Mutations in a minibinder against a family 4 glycosyl transferase

The target is a family 4 glycosyl transferase from Pseudomonadota, possibly a single domain of it.

Target sequence: MRVLHVFKTYYPDTFGGVERTIHAIAKGAGLHDIQSDVLSLSREPIANSVEFDDHMAHKAKLDFEFASTGFSRAAVTKFKQLSAGSDIVHYHFPWPFMDLLHVLHPPGKPTVVT

Starting binder sequence: MSEEEKKEEAKKIIREFLKLAYKVAKELMEILVERGEKGDPDAERAMGSLAKALVQELAENNEDVYYWAKENYDEFFKIFKEELKEVVEEEESQ

The two are predicted to dock like this:
């Protein structure tokens, strides 16, 4: 079973409350043979992905930010790929661009929102 | 500003934003227009989320337009959708 987590920021770029929650969920899921991926934006990504003990963090370069919304061409491409390979998509709010990404959500695939 | 001037300023701001969004997320903007015309609730929600985010941005940068957009949100959102369609049509013709 494979879960895709979507949030505007993630480790190691930031260490906020939502990031800690995603990290804890992914670690706990790994104990039950659930594979987790996290898609997030990064202003200056060092690498396309960062490996953690129990999951993979995929970085999409932020192209611009306007109206408190971060936009990313790479996020569109990576979301299409990662969501197609996942069983569940878990959206973490707030990030208004997430509603746009959801338009590309594969039909019939379950979602979780927090 | 007069009410008509606030409305025209809102149109300009909306258009500038949507041109940037189109350059970055061309496929998504095209899908929003196509599905929005068919009444797709996911497209409507996505457009609504962007429009609401833009209204919040106005609070910091254009107080007069912000209060107009809040008090006249249905009109603001109608303009938002019309401008999105026009931006997509213009960029597709180039």
């Amino acid at each position: 079973m494979r879960v895709l987590h979507v949030f505007k920021t993630y480790y190691p770029d930031t260490f906020g409350g939502v990031e800690r929650t995603i990290h804890a969920i992914a670690k706990g899921a790994g104990l039950h043979d659930i594979q987790s991926d996290v898609l997030s934006l990064s202003r200056e990504p060092i690498a396309n992905s960062v490996e953690f003990d129990d999951h993979m963090a995929h970085k999409a370069k932020l192209d611009f930010e306007f109206a408190s919304t971060g936009f990313s061409r790479a996020a569109v491409t990576k979301f299409k790929q990662l969501s197609a390979g996942s069983d569940i998509v878990h959206y973490h709010f707030p990030w208004p661009f997430m509603d746009l990404l959801h338009v590309l959500h594969p039909p019939g695939k379950p979602t979780v929102v927090t | 500003m007069s009410e008509e001037e606030k409305k025209e300023e809102a149109k300009k701001i909306i258009r500038e934003f949507l041109k940037l969004a189109y350059k970055v997320a061309k496929e998504l903007m095209e899908i929003l227009v196509e599905r929005g015309e068919k009444g797709d609730p996911d497209a409507e929600r996505a457009m609504g989320s962007l429009a609401k985010a833009l209204v919040q941005e106005l609070a910091e940068n254009n107080e007069d337009v912000y209060y107009w957009a809040k008090e006249n949100y249905d009109e603001f959102f109608k303009i938002f959708k019309e401008e999105l369609k026009e931006v997509v049509e213009e960029e597709e013709s180039q």

Every structure and every effect on binding reported here comes from computation, and none has been measured.

The first design mutates binder aspartate 42 to tyrosine and glutamate 57 to serine, and comes out far behind the starting binder in the prediction. In the binder's third helix, Asp42 only grazes target His102 and Val103, while Glu57 rests against target Ala67 and hydrogen-bonds to the Ser68 backbone. Serine may be too short to do likewise, but the mutant has no reliable pose and neither mutation can be singled out. The starting binder remains the incumbent, the best design so far, on which each new design is built.

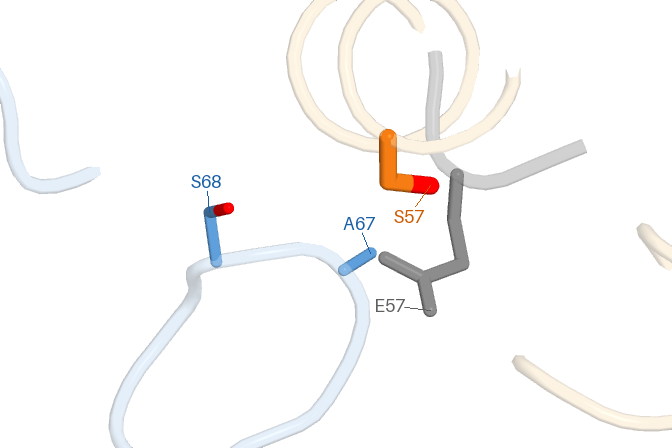
Binder glutamate 57 to serine near target Ala67 and Ser68, with the old side chain gray, the new one orange and target residues blue. These views use one predicted model apiece and draw its polar contacts as dashes; the discussion ignores those that don't recur across predictions.

Mutating binder glutamate 60 to lysine leaves the prediction level, and the incumbent stays. Glu60 has no steady contact and Lys60 only brushes target Ser68, so the charge reversal is probably too peripheral to matter.

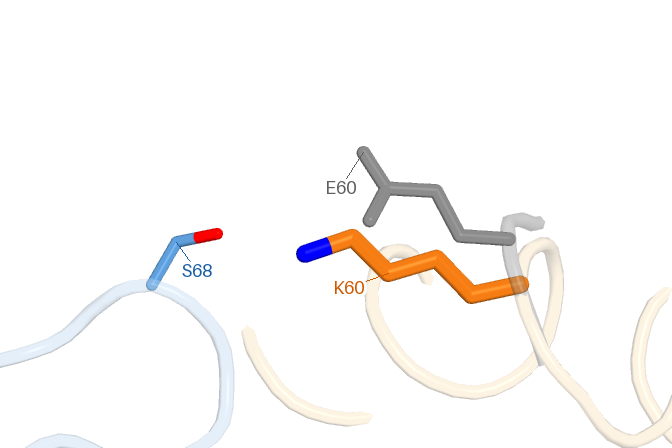
Binder glutamate 60 to lysine, with target Ser68.

With binder leucine 28 to tyrosine, the design comes out behind. Leu28, in the second helix, lies against a hydrophobic patch of target Val76, Phe97, Leu100 and Leu104. The mutant cannot be placed with confidence, so the larger, more polar side chain may fit poorly in this binder sequence.

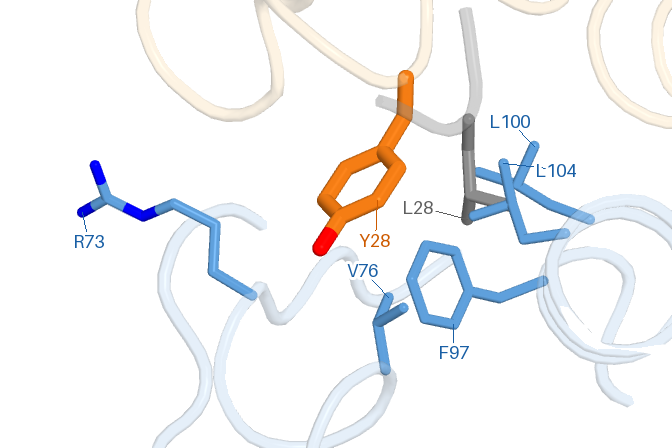
Binder leucine 28 to tyrosine, with target Arg73, Val76, Phe97, Leu100 and Leu104.

Binder glutamate 27 to phenylalanine and glutamate 57 to arginine together fall far behind in the prediction. Phenylalanine cannot keep the salt bridge from Glu27 to target Lys80, and arginine reverses the charge beside target Ala67 and Ser68. No dependable pose emerges, and either mutation could be responsible.

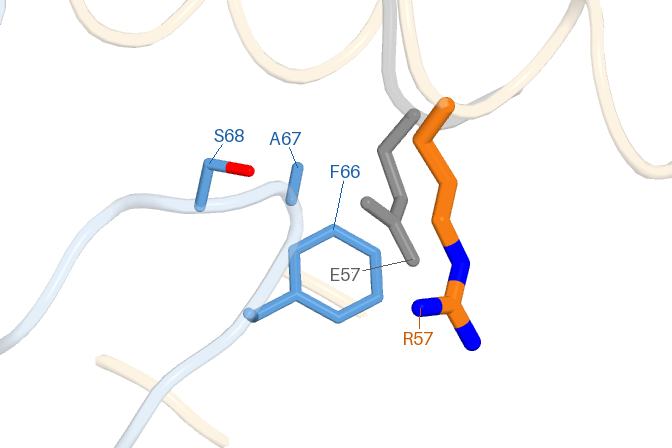
Binder glutamate 57 to arginine, with target Phe66, Ala67 and Ser68.

Pairing binder glutamate 27 to tyrosine with methionine 29 to arginine puts the design behind the incumbent. It removes the acid that pairs with target Lys80 and introduces a charge where Met29 meets target Leu100. Both are plausible costs, although the mutant's placement is too uncertain to confirm either.

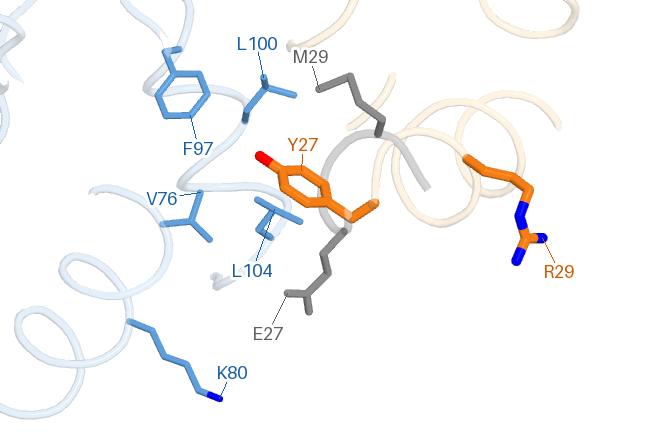
Binder glutamate 27 to tyrosine and methionine 29 to arginine, with target Val76, Lys80, Phe97, Leu100 and Leu104.

The design with binder phenylalanine 17 to valine and alanine 46 to phenylalanine comes out far behind. Phe17, in the first helix, contacts target Phe66 and Phe71, and Ala46 sits against target Asp99 and Leu100. Valine may leave a gap and phenylalanine may crowd its neighbors, but there is no trustworthy pose to check.

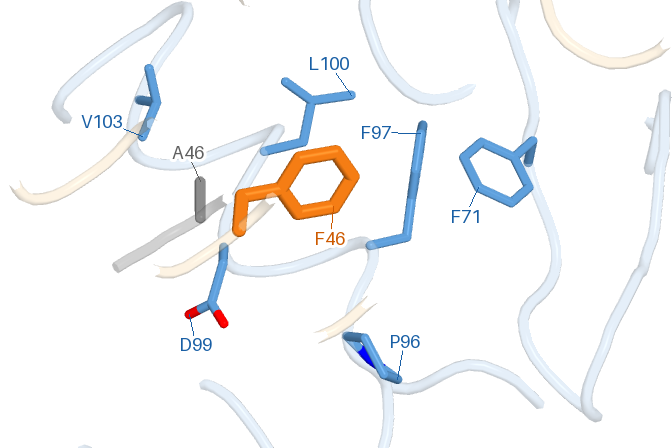
Binder alanine 46 to phenylalanine, with target Phe71, Pro96, Phe97, Asp99, Leu100 and Val103.

Binder alanine 25 to leucine and arginine 35 to lysine come out far ahead in the prediction, and both pass into the new incumbent. Ala25 scarcely reaches target Phe97, whereas Leu25 packs against it. Lys35 keeps the arginine's packing and backbone hydrogen bond with target Val103. Elsewhere, binder Ile31 gains target Leu104, binder Asp42 gains target His102, and the binder's Val24 backbone hydrogen-bonds to target Arg73, while some contacts with target Phe71 and Ser72 lapse. Better hydrophobic filling by Leu25 is a plausible explanation, but the mutations are not tested separately.

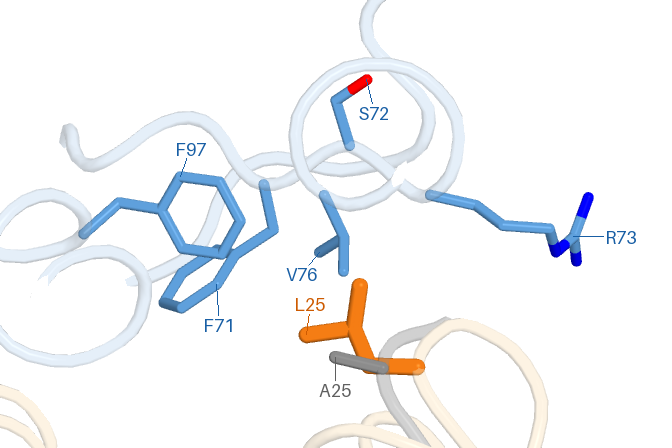
Binder alanine 25 to leucine, with target Phe71, Ser72, Arg73, Val76 and Phe97.

Changing binder leucine 50 to phenylalanine leaves the design behind this incumbent. Either side chain reaches target Phe71 and Leu100 from the third helix, so the local contacts do not explain the result. Farther away, binder Leu32 gains target Val103 and binder Leu20 loses target Phe64, perhaps reflecting a shift to accommodate the ring.

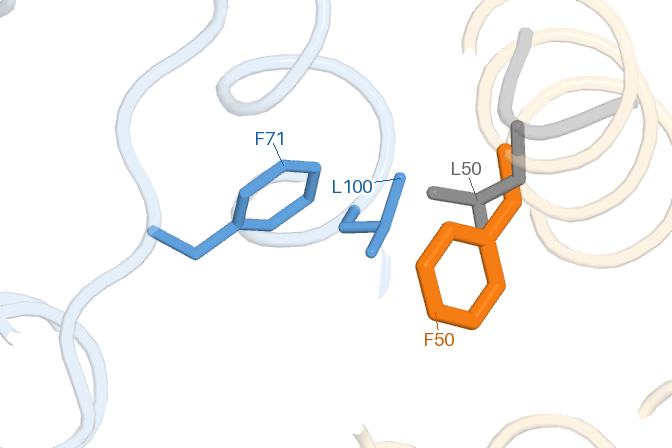
Binder leucine 50 to phenylalanine, with target Phe71 and Leu100.

The prediction places binder alanine 21 to valine with valine 24 to aspartate far behind. Val21 loses the alanine's faint contact with target Phe64. Val24 touches target Asp63 and Phe64 and bonds to Arg73, but Asp24 retains only Phe64. A carboxylate probably suits this acidic and aromatic surface poorly, though position 21 may contribute.

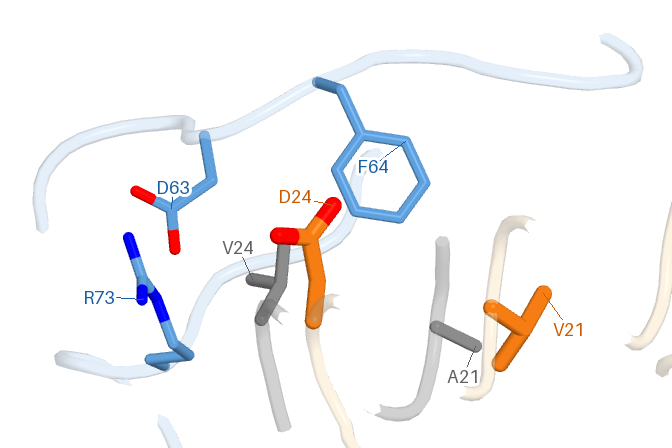
Binder valine 24 to aspartate and alanine 21 to valine, with target Asp63, Phe64 and Arg73.

Binder glutamate 27 to aspartate and leucine 50 to tryptophan come out far behind. The shorter acid may not reach target Lys80, and tryptophan may be too bulky beside target Phe71 and Leu100. Without a reliable pose, both remain conjectures.

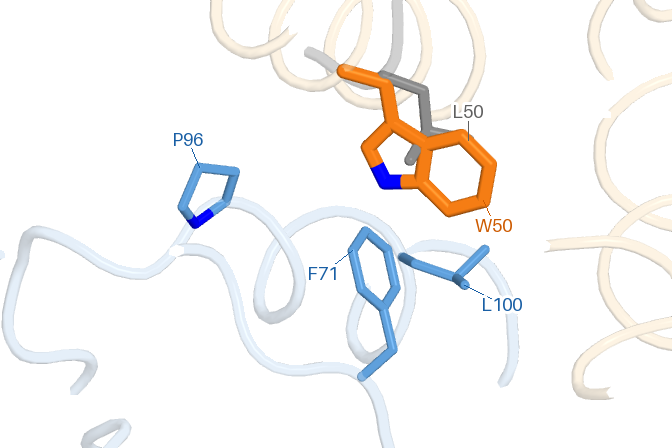
Binder leucine 50 to tryptophan, with target Phe71, Pro96 and Leu100.

On its own, binder valine 24 to aspartate lands far behind in the prediction. Asp24 merely skims target Phe64 and Arg73, and binder Leu25 loses target Phe97, although binder Asp42 gains target Val103. This mutation is thus sufficient for a large setback, probably because it replaces nonpolar packing with a negative charge near target Asp63.

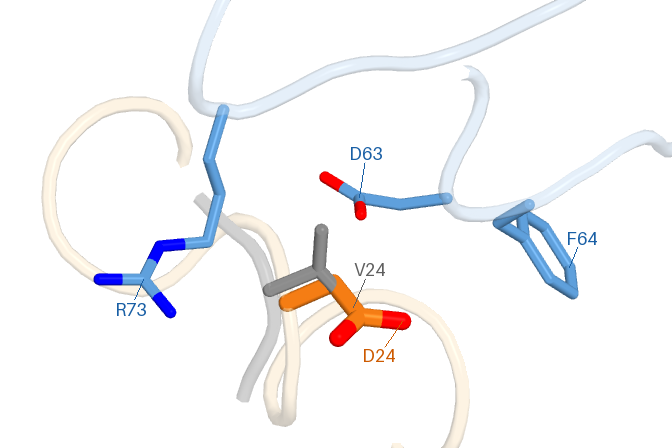
Binder valine 24 to aspartate, with target Asp63, Phe64 and Arg73.

Combining binder isoleucine 13 to leucine with leucine 50 to phenylalanine comes out about level, and neither is kept. Leu13 reaches target Phe66, which Ile13 does not, and Phe50 adds target Phe97. Binder Glu16 and Phe17 also gain contacts, while binder Ile31, Ala46 and Glu57 lose some. Since Phe50 alone falls behind, Leu13 appears to offset its cost.

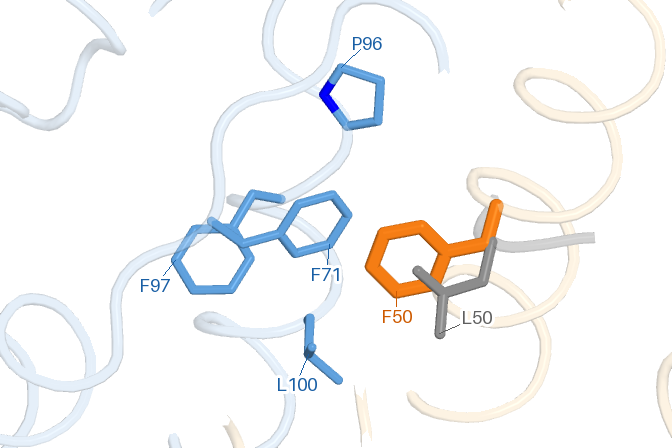
Binder leucine 50 to phenylalanine, with target Phe71, Pro96, Phe97 and Leu100.

Binder leucine 54 to valine comes out ahead in the prediction and joins the incumbent. Both side chains contact target Phe66, but binder Phe17 now regains target Phe71 and binder Gln56 meets target Ala67. The smaller hydrophobic residue may let the first and third helices settle more closely on the target.

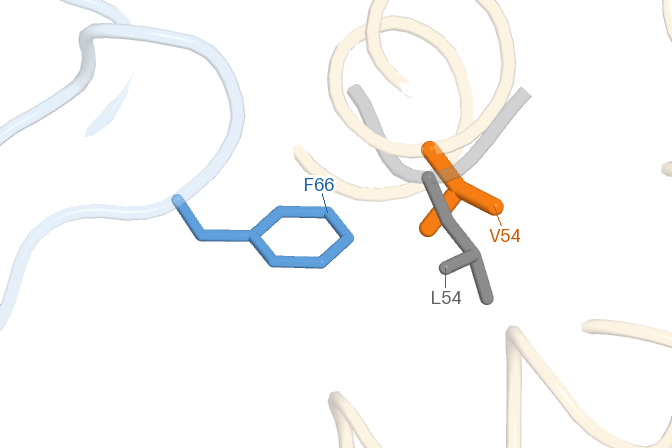
Binder leucine 54 to valine, with target Phe66.

Mutating binder leucine 20 to glutamate sets the design behind. Leu20 covers target Phe64, whereas Glu20 finds no steady partner, as might be expected of a charge facing an aromatic ring. Nearby contacts rearrange, and a salt bridge from binder Glu27 to target Lys80 apparently does not compensate.

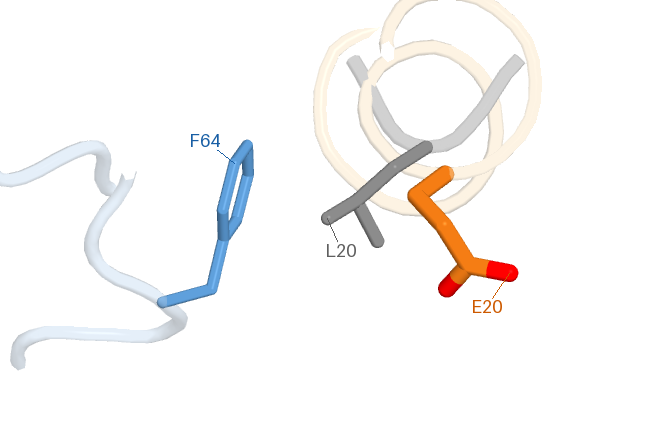
Binder leucine 20 to glutamate, with target Phe64.

Together, binder leucine 20 to glutamate and valine 24 to aspartate come out far behind. Glu20 loses target Phe64, Asp24 only grazes target Phe64 and Arg73, and binder Leu25 trades target Arg73 and Phe97 for Phe71. This agrees with the single mutations and suggests that target Phe64 needs nonpolar partners.

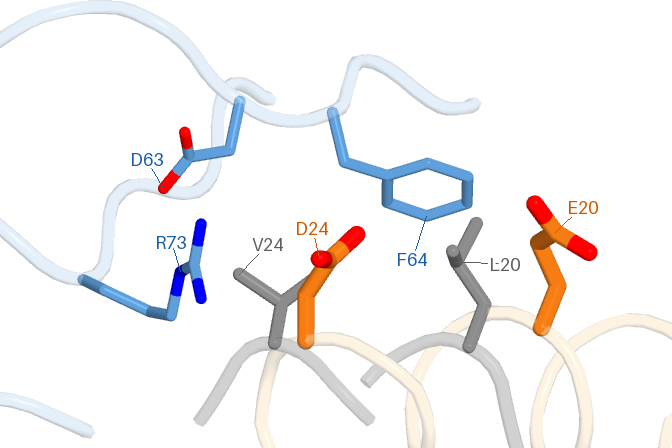
Binder valine 24 to aspartate and leucine 20 to glutamate, with target Asp63, Phe64 and Arg73.

With binder leucine 18 to alanine and leucine 28 to tyrosine, the design comes out ahead in the prediction and becomes the incumbent. Position 18 has no steady target contact before or after. Tyr28 keeps target Val76 and Leu104 and exchanges Leu100 for Arg73, which also gains a salt bridge with binder Glu27 and a hydrogen bond to the binder's Leu25 backbone. The ring may help position that arginine. Because the same tyrosine falls behind in the starting binder, its effect seems to depend on Ala18, the mutations kept earlier, or both.

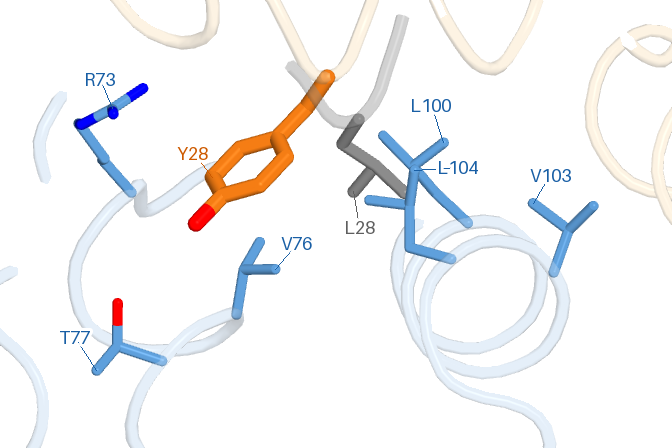
Binder leucine 28 to tyrosine, with target Arg73, Val76, Thr77, Leu100, Val103 and Leu104.

Binder alanine 43 to tyrosine and leucine 50 to tryptophan leave the design behind the incumbent. Position 43 hardly reaches target Val103 with either side chain. Trp50 keeps target Phe71, adds Pro96 and Leu100, and hydrogen-bonds to the Pro96 backbone, but binder Ser49 and Gln56 lose packing against target Asp99 and Ala67, respectively. The large ring may displace the third helix, although Tyr43 cannot be excluded as a cause.

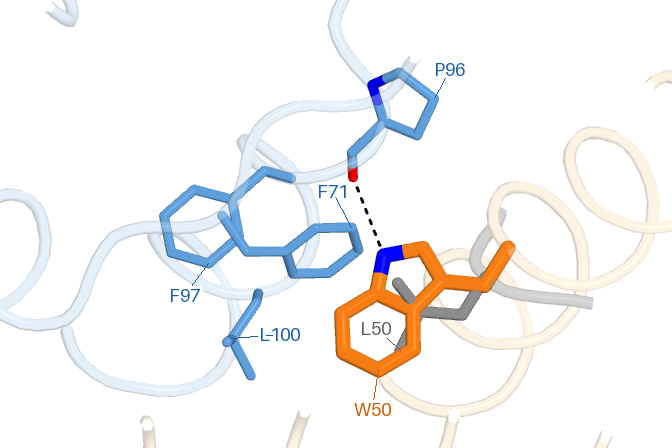
Binder leucine 50 to tryptophan, with target Phe71, Pro96, Phe97 and Leu100.

The best design overall carries leucine 18 to alanine, alanine 25 to leucine, leucine 28 to tyrosine, arginine 35 to lysine and leucine 54 to valine. It comes out far ahead of the starting binder in the prediction, with a confidently modelled interface.

Final binder sequence: MSEEEKKEEAKKIIREFAKLAYKVLKEYMEILVEKGEKGDPDAERAMGSLAKAVVQELAENNEDVYYWAKENYDEFFKIFKEELKEVVEEEESQ

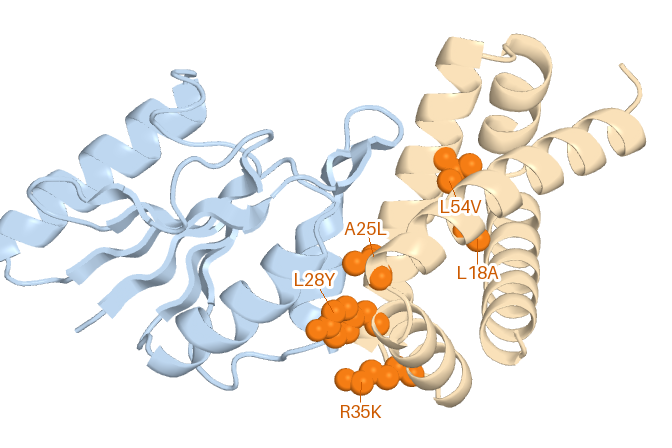
The final complex, with the target pale blue, the binder pale orange and side chains that differ from the start as orange spheres.

Against this target, the predictions favor hydrophobic side chains fitted to its phenylalanines: binder Leu20 and Val24 on target Phe64, binder Phe17, Leu50 and a compact Val54 across target Phe66 and Phe71, and binder Leu25 on target Phe97. Binder Tyr28, Ile31 and Leu32 extend this surface over target Val76, Leu100 and Leu104, with tyrosine favored only in combination with other mutations. Polar residues complete the modelled interface: binder Glu27 pairs with target Arg73, binder Ser49 hydrogen-bonds to target Asp99, and binder Lys35 and Glu57 reach the target backbone at Val103 and Ala67.

The predictions disfavor acidic residues at binder positions 20 and especially 24, and no design with an aromatic residue at 50 comes out ahead, even when it adds contacts. Designs replacing binder Phe17, Glu27, Met29, Asp42, Ala46 or Glu57 also fall behind, so these are best left in place, although that evidence comes only from paired mutations.